# Side-chain swaps in a minibinder for a Eubacteriales protein

Our target was a conserved domain protein from Eubacteriales, or possibly one domain of it.

Target sequence: MYFSSEYADVQLWKGKSLLTWKKRATFDNYRAPATAALELIRQHGCDMVIDARNGFEDEKEDVEWGFAFLLPEMAKSGCRKVWFIMNEVNDIAEEMDMWTAEFLKYFEVGKVDDPEKIGD

Starting minibinder: QLRKLDLLAQKVFFKQAERYFDNGQIEKAISELEWIAERMKDDDEGLKVFLELRKKYKEEKGNDKFYELVERAYNKVEKEKQ

A model of the two together, with the target as the first chain:
């Protein structure tokens, strides 16, 4: 485990930076796990997996930070593809459409409902 | 300089502001609407989003108070750009 908090876990998994959301996080509690995931990308030049099965509506300031800083830094660090793990039925579909549109500016995007569907 | 919001992001955050308003969190709703207005493009797309929200709110809820907050936020930010 590279980073762990009440809100998220971050680890190298199948050669990818895996960020697993556990509960709603804002500001420092949001940005610390996301930054840890970026650190793994910087260290390994790897792709990313975001387990958003416990995903939530983000604070507007955190979305702005993600758009302006996190995603560009991931792209500069060698990430080329991002996987989202999401339940087929969820209450954040519009939020995920917003994020997907932004991620597609930098990355290939995959979506699955089961982490076992993501290959090495 | 502020990064402008795409239409999808604008819609997401307008819905967040509407939920704050419906939950009685009026100051959060106002703050969010002003934040969105500061980042809206100065073009017909921004006005189109406001008109869609105005129409939806009037037809579905009849709640002129939320319409007033949206219009005030937009007008305040437009004046400050001068």
């Amino acid at each position: 485990m590279y980073f762990s908090s009440e809100y998220a876990d971050v680890q190298l998994w199948k050669g990818k930076s895996l960020l697993t959301w556990k509960k709603r996080a804002t500001f420092d509690n949001y940005r610390a796990p996301a930054t840890a995931a970026l650190e793994l990308i910087r260290q390994h030049g790897c792709d990313m997996v975001i387990d958003a099965r416990n995903g939530f509506e983000d604070e507007k300031e955190d979305v702005e930070w993600g758009f302006a800083f996190l995603l560009p830094e991931m792209a500069k660090s060698g990430c080329r593809k991002v996987w989202f793990i999401m339940n087929e039925v969820n209450d954040i579909a519009e939020e995920m459409d917003m994020w997907t549109a932004e991620f597609l500016k930098y990355f290939e995007v995959g979506k699955v409902d089961d982490p076992e569907k993501i290959g090495d | 300089q502020l990064r402008k919001l795409d239409l999808l992001a604008q819609k997401v955050f307008f819905k967040q502001a509407e939920r704050y308003f419906d939950n009685g969190q009026i100051e959060k709703a106002i703050s969010e609407l002003e934040w969105i207005a500061e980042r809206m493009k100065d073009d017909d797309e921004g006005l189109k989003v406001f008109l869609e929200l105005r129409k939806k709110y009037k037809e579905e809820k009849g709640n002129d108070k939320f319409y007033e907050l949206v219009e005030r936020a937009y007008n305040k930010v437009e004046k400050e750009k001068q």

All structures and binding effects here were predicted by a model, and none was measured in an experiment.

## Trial 1: position 32

We began by swapping the binder's glutamate 32 to tryptophan. This second-helix glutamate lay against the target's Lys60 and formed a salt bridge with it.

The modelled interaction got weaker, so the starting design remained the parent, our best design so far. The variant could not be placed reliably, but a neutral ring would presumably forfeit the charge pairing.

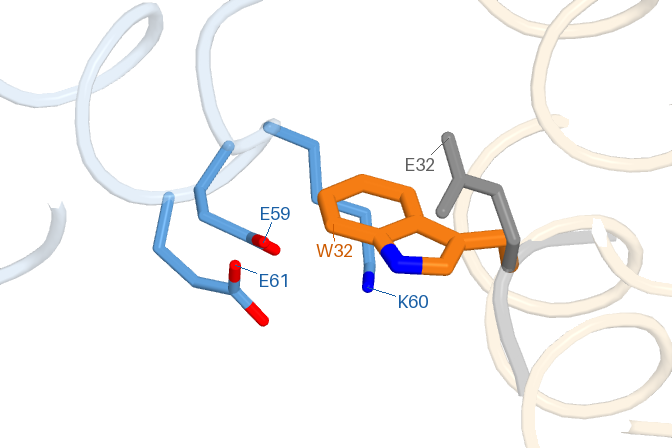
Glutamate 32 (gray) to tryptophan (orange), laid onto the parent's pose, with target residues Glu59, Lys60 and Glu61 in blue. Only one of the repeated predictions is pictured each time, with dashes for its possible hydrogen bonds; the discussion ignores those that don't recur across predictions.

## Trial 2: position 9

Next came alanine 9 to tryptophan, in the binder's first helix. The alanine's methyl group rested against the target's Met98.

This swap was predicted to impair binding and was dropped. No dependable complex emerged, though a fair guess is that the large ring lacked room where a methyl had fitted.

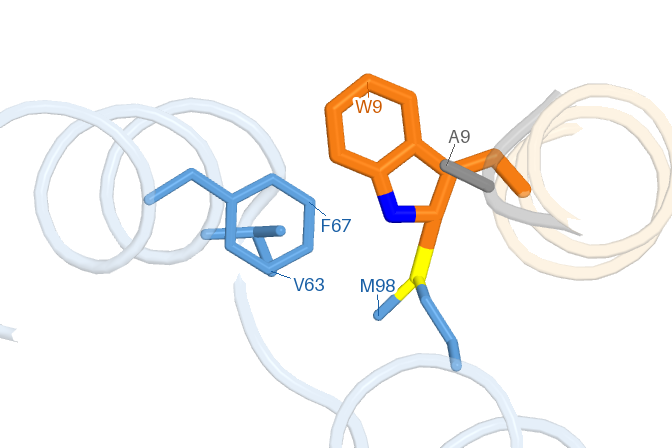
Alanine 9 to tryptophan, with the target's Val63, Phe67 and Met98.

## Trial 3: position 12

One helical turn along, the swap was valine 12 to serine. The valine nestled among the target's Glu94, Glu95 and Met98.

By the model, this variant was far less likely to bind, and valine stayed. Serine's contacts were uncertain. Being smaller and polar, it probably covered the methionine and the glutamates' carbon stems poorly.

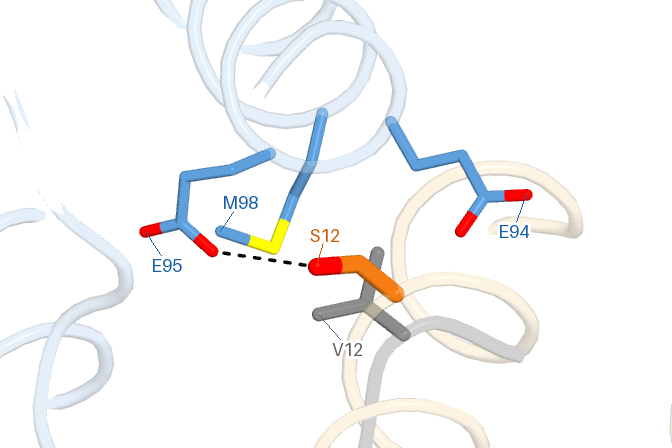
Valine 12 to serine, beside the target's Glu94, Glu95 and Met98.

## Trial 4: position 3

In the binder's opening loop, arginine 3 went to glutamate. The arginine touched the target's Phe67 and formed a salt bridge with Glu102, while sitting near the like charge of Lys105.

The reversal was expected to reduce affinity, so the parent stood. Without a trustworthy pose, we could only infer that attraction to Glu102 had become repulsion, with little gained against Phe67.

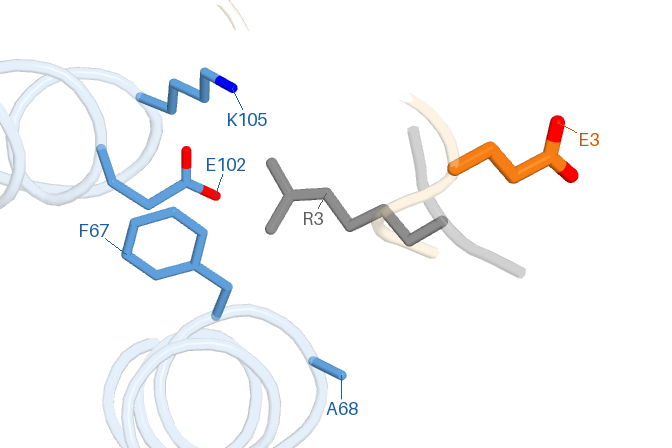
Arginine 3 to glutamate, with the target's Phe67, Ala68, Glu102 and Lys105.

## Trial 5: positions 3 and 6

Two loop swaps came together: arginine 3 to methionine and aspartate 6 to tyrosine. Arg3 met the target's Phe67 and paired with Glu102, while Asp6 paired with the target's Lys105 and lay near the similarly charged Glu102.

The modelled interaction got much weaker, and neither swap was kept. The new geometry was unresolved. Losing the loop's charge pairing may have mattered, as may tyrosine's bulk, but we could not separate the effects.

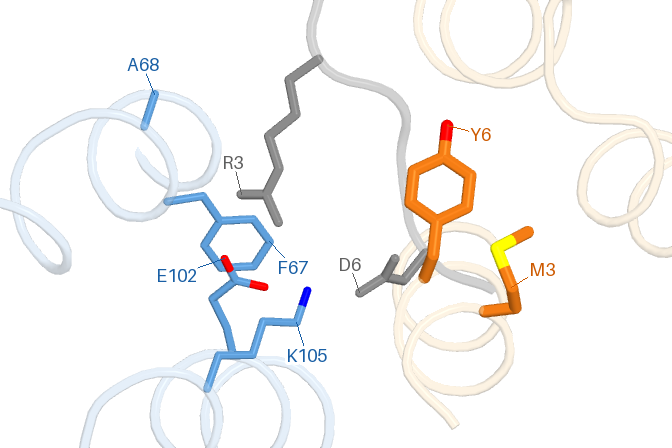
Arginine 3 to methionine and aspartate 6 to tyrosine, laid onto the parent's pose near the target's Phe67, Ala68, Glu102 and Lys105.

## Trial 6: positions 35 and 40

On the second helix, tryptophan 35 went to phenylalanine and methionine 40 to phenylalanine. Trp35 leaned on the target's Lys60 and Glu64, whereas Met40 made no lasting contact with the target.

The pair was predicted to weaken binding sharply and was discarded. The model settled on no arrangement. Perhaps the smaller ring at 35 covered less surface, or Phe40 disturbed the binder's own packing.

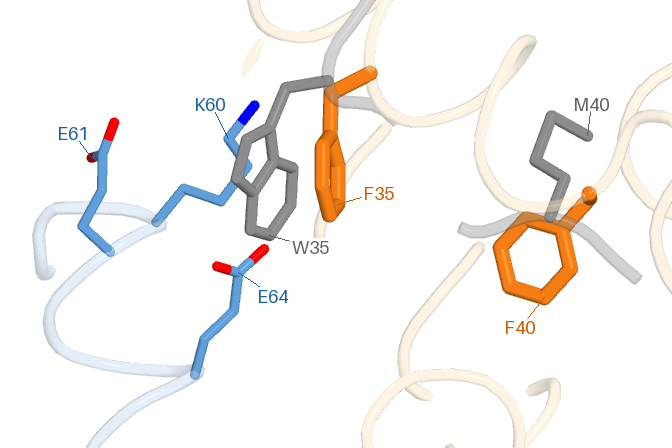
Tryptophan 35 and methionine 40 each to phenylalanine, with the target's Lys60, Glu61 and Glu64.

## Trial 7: positions 19 and 32

This trial combined arginine 19 to histidine with glutamate 32 to tyrosine. Arg19 reached from the first helix to the target's Glu57, and Glu32 from the second to its Lys60.

Expected affinity fell steeply, leaving the parent in place. We had no reliable new contacts to inspect. Both replacements are mostly neutral, so lost salt bridges were a plausible cause, in unknown shares.

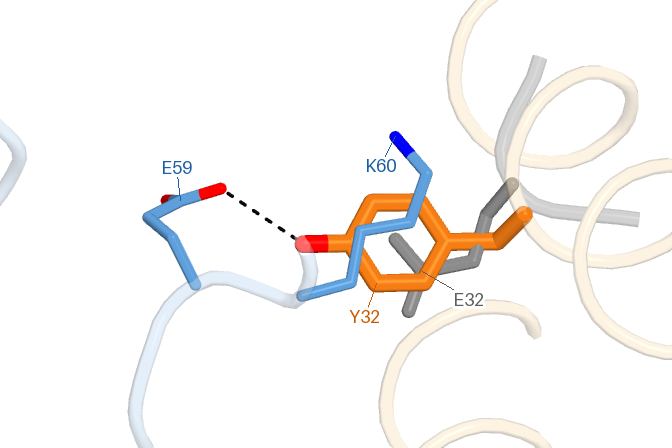
Glutamate 32 to tyrosine, near the target's Glu59 and Lys60.

## Trial 8: positions 15 and 35

Here lysine 15 went to asparagine and tryptophan 35 to glutamate. Lys15, on the first helix, lay along the target's Glu94 in a salt bridge, and Trp35 covered the target's Lys60 and Glu64.

Together they were predicted to impair binding severely, and both were set aside. The pose was uncertain. Asparagine lacks lysine's reach and charge, while glutamate would replace a broad ring with an acid near Glu64; either could have contributed.

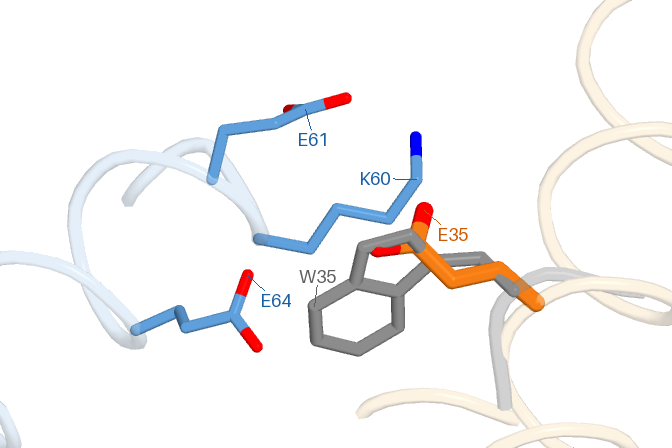
Tryptophan 35 to glutamate, laid onto the parent's pose beside the target's Lys60, Glu61 and Glu64.

## Trial 9: position 16

Then came glutamine 16 to lysine. From the first helix, the glutamine made a hydrogen bond to the backbone of Asp58, in a target loop.

The modelled interaction got stronger, and this variant became the parent. Lys16 preserved that hydrogen bond, settled against the target's Glu57 and added a salt bridge to its Glu95. A positive charge apparently suited these acidic surroundings, and it came without sacrificing the existing contact.

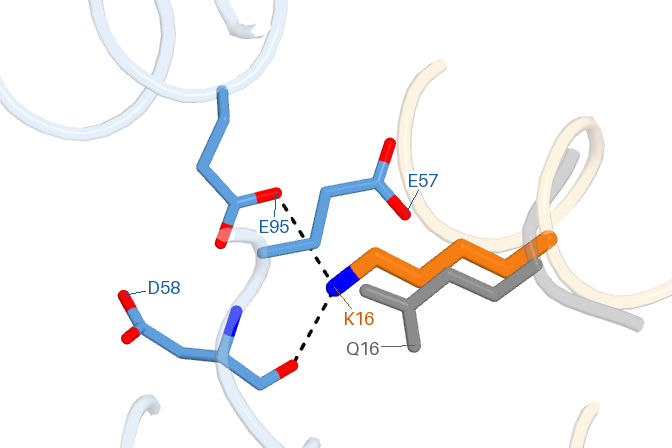
Glutamine 16 to lysine, among the target's Glu57, Asp58 and Glu95.

## Trial 10: position 15

Next door, lysine 15 went to arginine. The lysine both touched the target's Glu94 and paired with its charge.

Predicted binding was essentially unchanged, so the parent kept its lysine. Arg15 made the same contacts with Glu94, suggesting that either long, positive side chain could do this job.

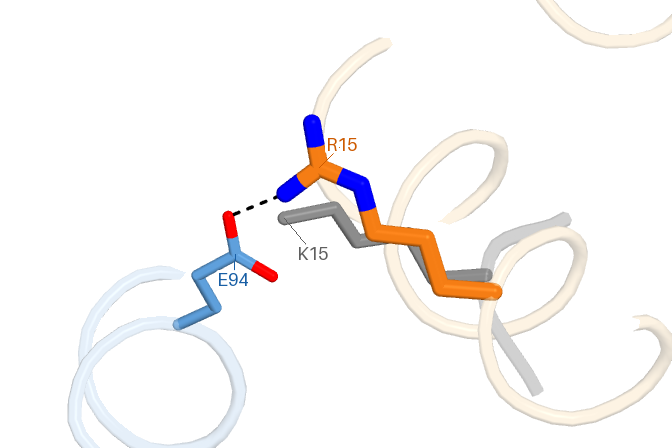
Lysine 15 to arginine, beside the target's Glu94.

## Trial 11: positions 15 and 19

The swaps here were lysine 15 to asparagine and arginine 19 to asparagine. The original residues formed salt bridges with the target's Glu94 and Glu57, respectively.

The model judged this variant far less likely to bind, and it went no further. Its placement was unclear. Removing positive charge from a helix facing acidic residues probably hurt, although neither swap was tested alone.

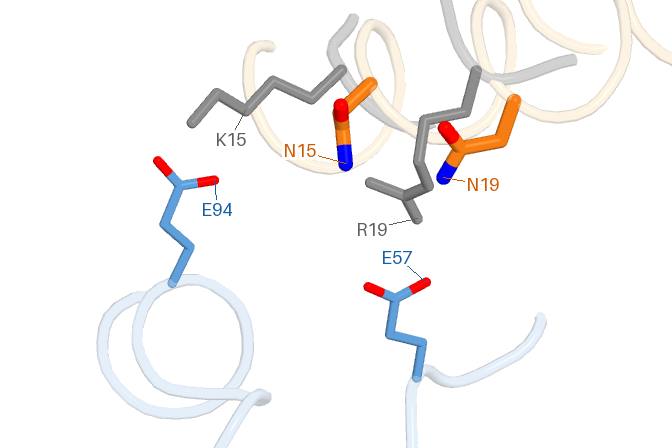
Lysine 15 and arginine 19 each to asparagine, with the target's Glu57 and Glu94.

## Trial 12: positions 3 and 19

Arginine 3 to tyrosine arrived with arginine 19 to proline. Arg3 contacted the target's Phe67 and Glu102, and Arg19 its Glu57.

The combination was expected to reduce affinity greatly, so both arginines stayed. No convincing complex was found. Proline cannot form a salt bridge and tends to disrupt helices, which made it a suspect, but tyrosine's part remained unknown.

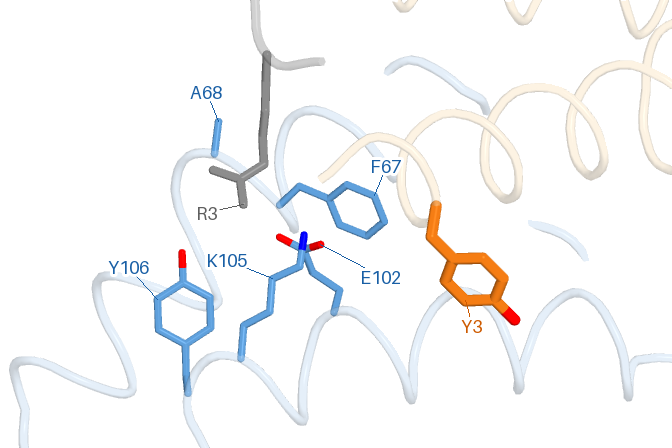
Arginine 3 to tyrosine, laid onto the parent's pose with the target's Phe67, Ala68, Glu102, Lys105 and Tyr106.

## Trial 13: position 9

We returned to the small binder residue against the target's Met98, with alanine 9 to phenylalanine.

The modelled interaction got far weaker, and alanine was retained. The ring's contacts could not be established, but crowding would fit both this result and the earlier one with tryptophan.

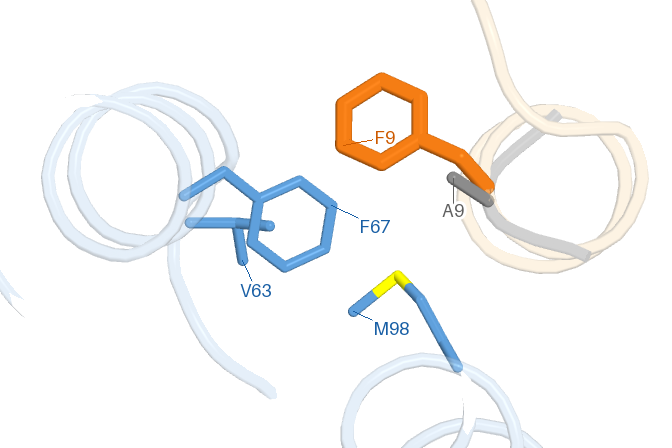
Alanine 9 to phenylalanine, near the target's Val63, Phe67 and Met98.

## Trial 14: position 9

What about a side chain without a ring? Alanine 9 to leucine put a branched hydrocarbon at the same contact with the target's Met98.

It was predicted to weaken binding greatly and was rejected. Again there was no reliable pose. The site seemed too tight for bulky residues, though size alone did not explain why tryptophan, on the earlier parent, had cost less.

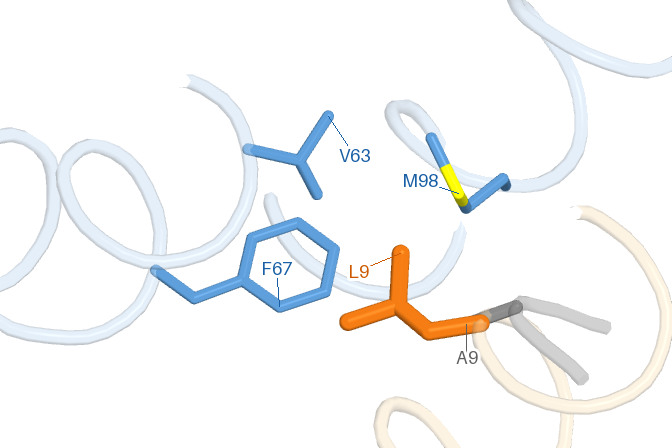
Alanine 9 to leucine, laid onto the parent's pose by the target's Val63, Phe67 and Met98.

## Trial 15: positions 3 and 16

This trial joined arginine 3 to isoleucine with lysine 16 to arginine. Arg3 touched the target's Phe67 and bridged to Glu102, close to the positive Lys105. Lys16 engaged the target's Glu57, Glu95 and Asp58 backbone.

The pair was predicted to improve binding and gave us a new parent. Ile3 gave up the salt bridge but lay against the target's Glu64, Phe67 and Ala68, with its backbone hydrogen-bonded to Glu64. Arg16 kept the bonds to Asp58 and Glu95 and now formed a salt bridge with Glu57.

Better nonpolar contact, relief from repulsion by Lys105, or arginine's broader charged group could each have helped. Neither swap could claim the credit alone.

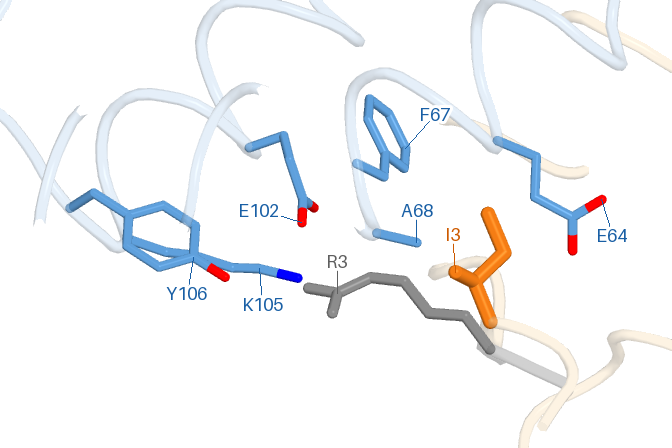
Arginine 3 to isoleucine, with the target's Glu64, Phe67, Ala68, Glu102, Lys105 and Tyr106.

## Trial 16: position 54

In the binder's third helix, arginine 54 went to glycine. The arginine had no persistent contact with the target.

This swap was expected to enhance affinity and was carried forward. Gly54 made no steady contact either, so the interface did not explain the gain. Since glycine usually destabilizes helices, we drew no general rule from it.

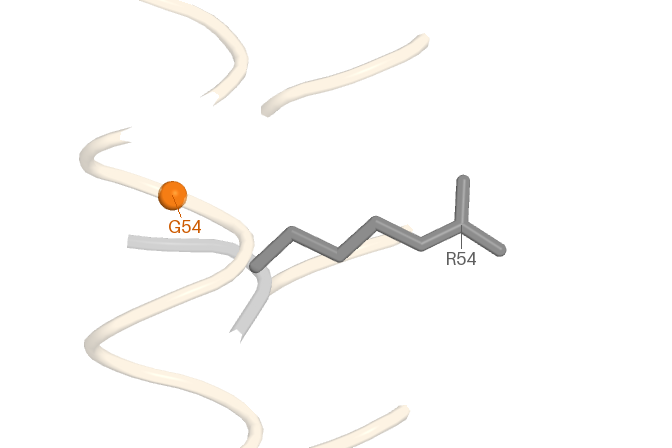
Arginine 54 to glycine, with the old binder laid onto the new pose and no target residue near enough to draw.

## What the predictions favored

The best design overall came from trial 16 and carried arginine 3 to isoleucine, glutamine 16 to arginine and arginine 54 to glycine. By the model, it was far more likely to bind than the starting design, and its interface was predicted with confidence.

Final minibinder: QLIKLDLLAQKVFFKRAERYFDNGQIEKAISELEWIAERMKDDDEGLKVFLELGKKYKEEKGNDKFYELVERAYNKVEKEKQ

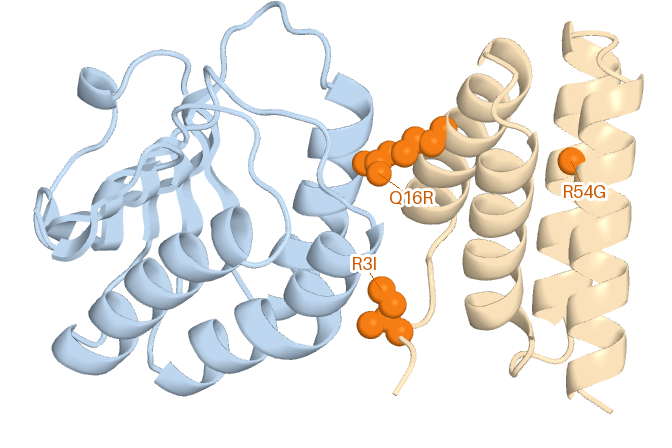
The whole final complex, with the target pale blue, the binder pale orange and side chains that differ from the start as orange spheres.

So what did this target want? The predictions favored a closely fitted nonpolar patch around its Met98, supplied by the binder's small Ala9, branched Val12 and aromatic Phe13. That phenylalanine, never varied, also touched the target's Lys60 and Val63.

Beside this patch, they favored long, positive binder side chains: lysine or arginine at 15 for the target's Glu94, arginine or lysine at 16 between Glu57 and Glu95, and arginine at 19 for Glu57. On the binder's second helix, Glu32 paired with the target's Lys60, the untested Arg39 paired with its Glu64, and Trp35 spanned both partners. In the loop, nonpolar Ile3 suited the surface around the target's Phe67, although support for Ile3, Arg16, Arg19 and Trp35 came only from paired swaps.

The predictions argued against bulk at binder position 9, a small polar residue at 12, an acid at 3 and an aromatic ring at 32. With less certainty about the individual causes, they also argued against giving up Trp35 or stripping positive charge from the first helix.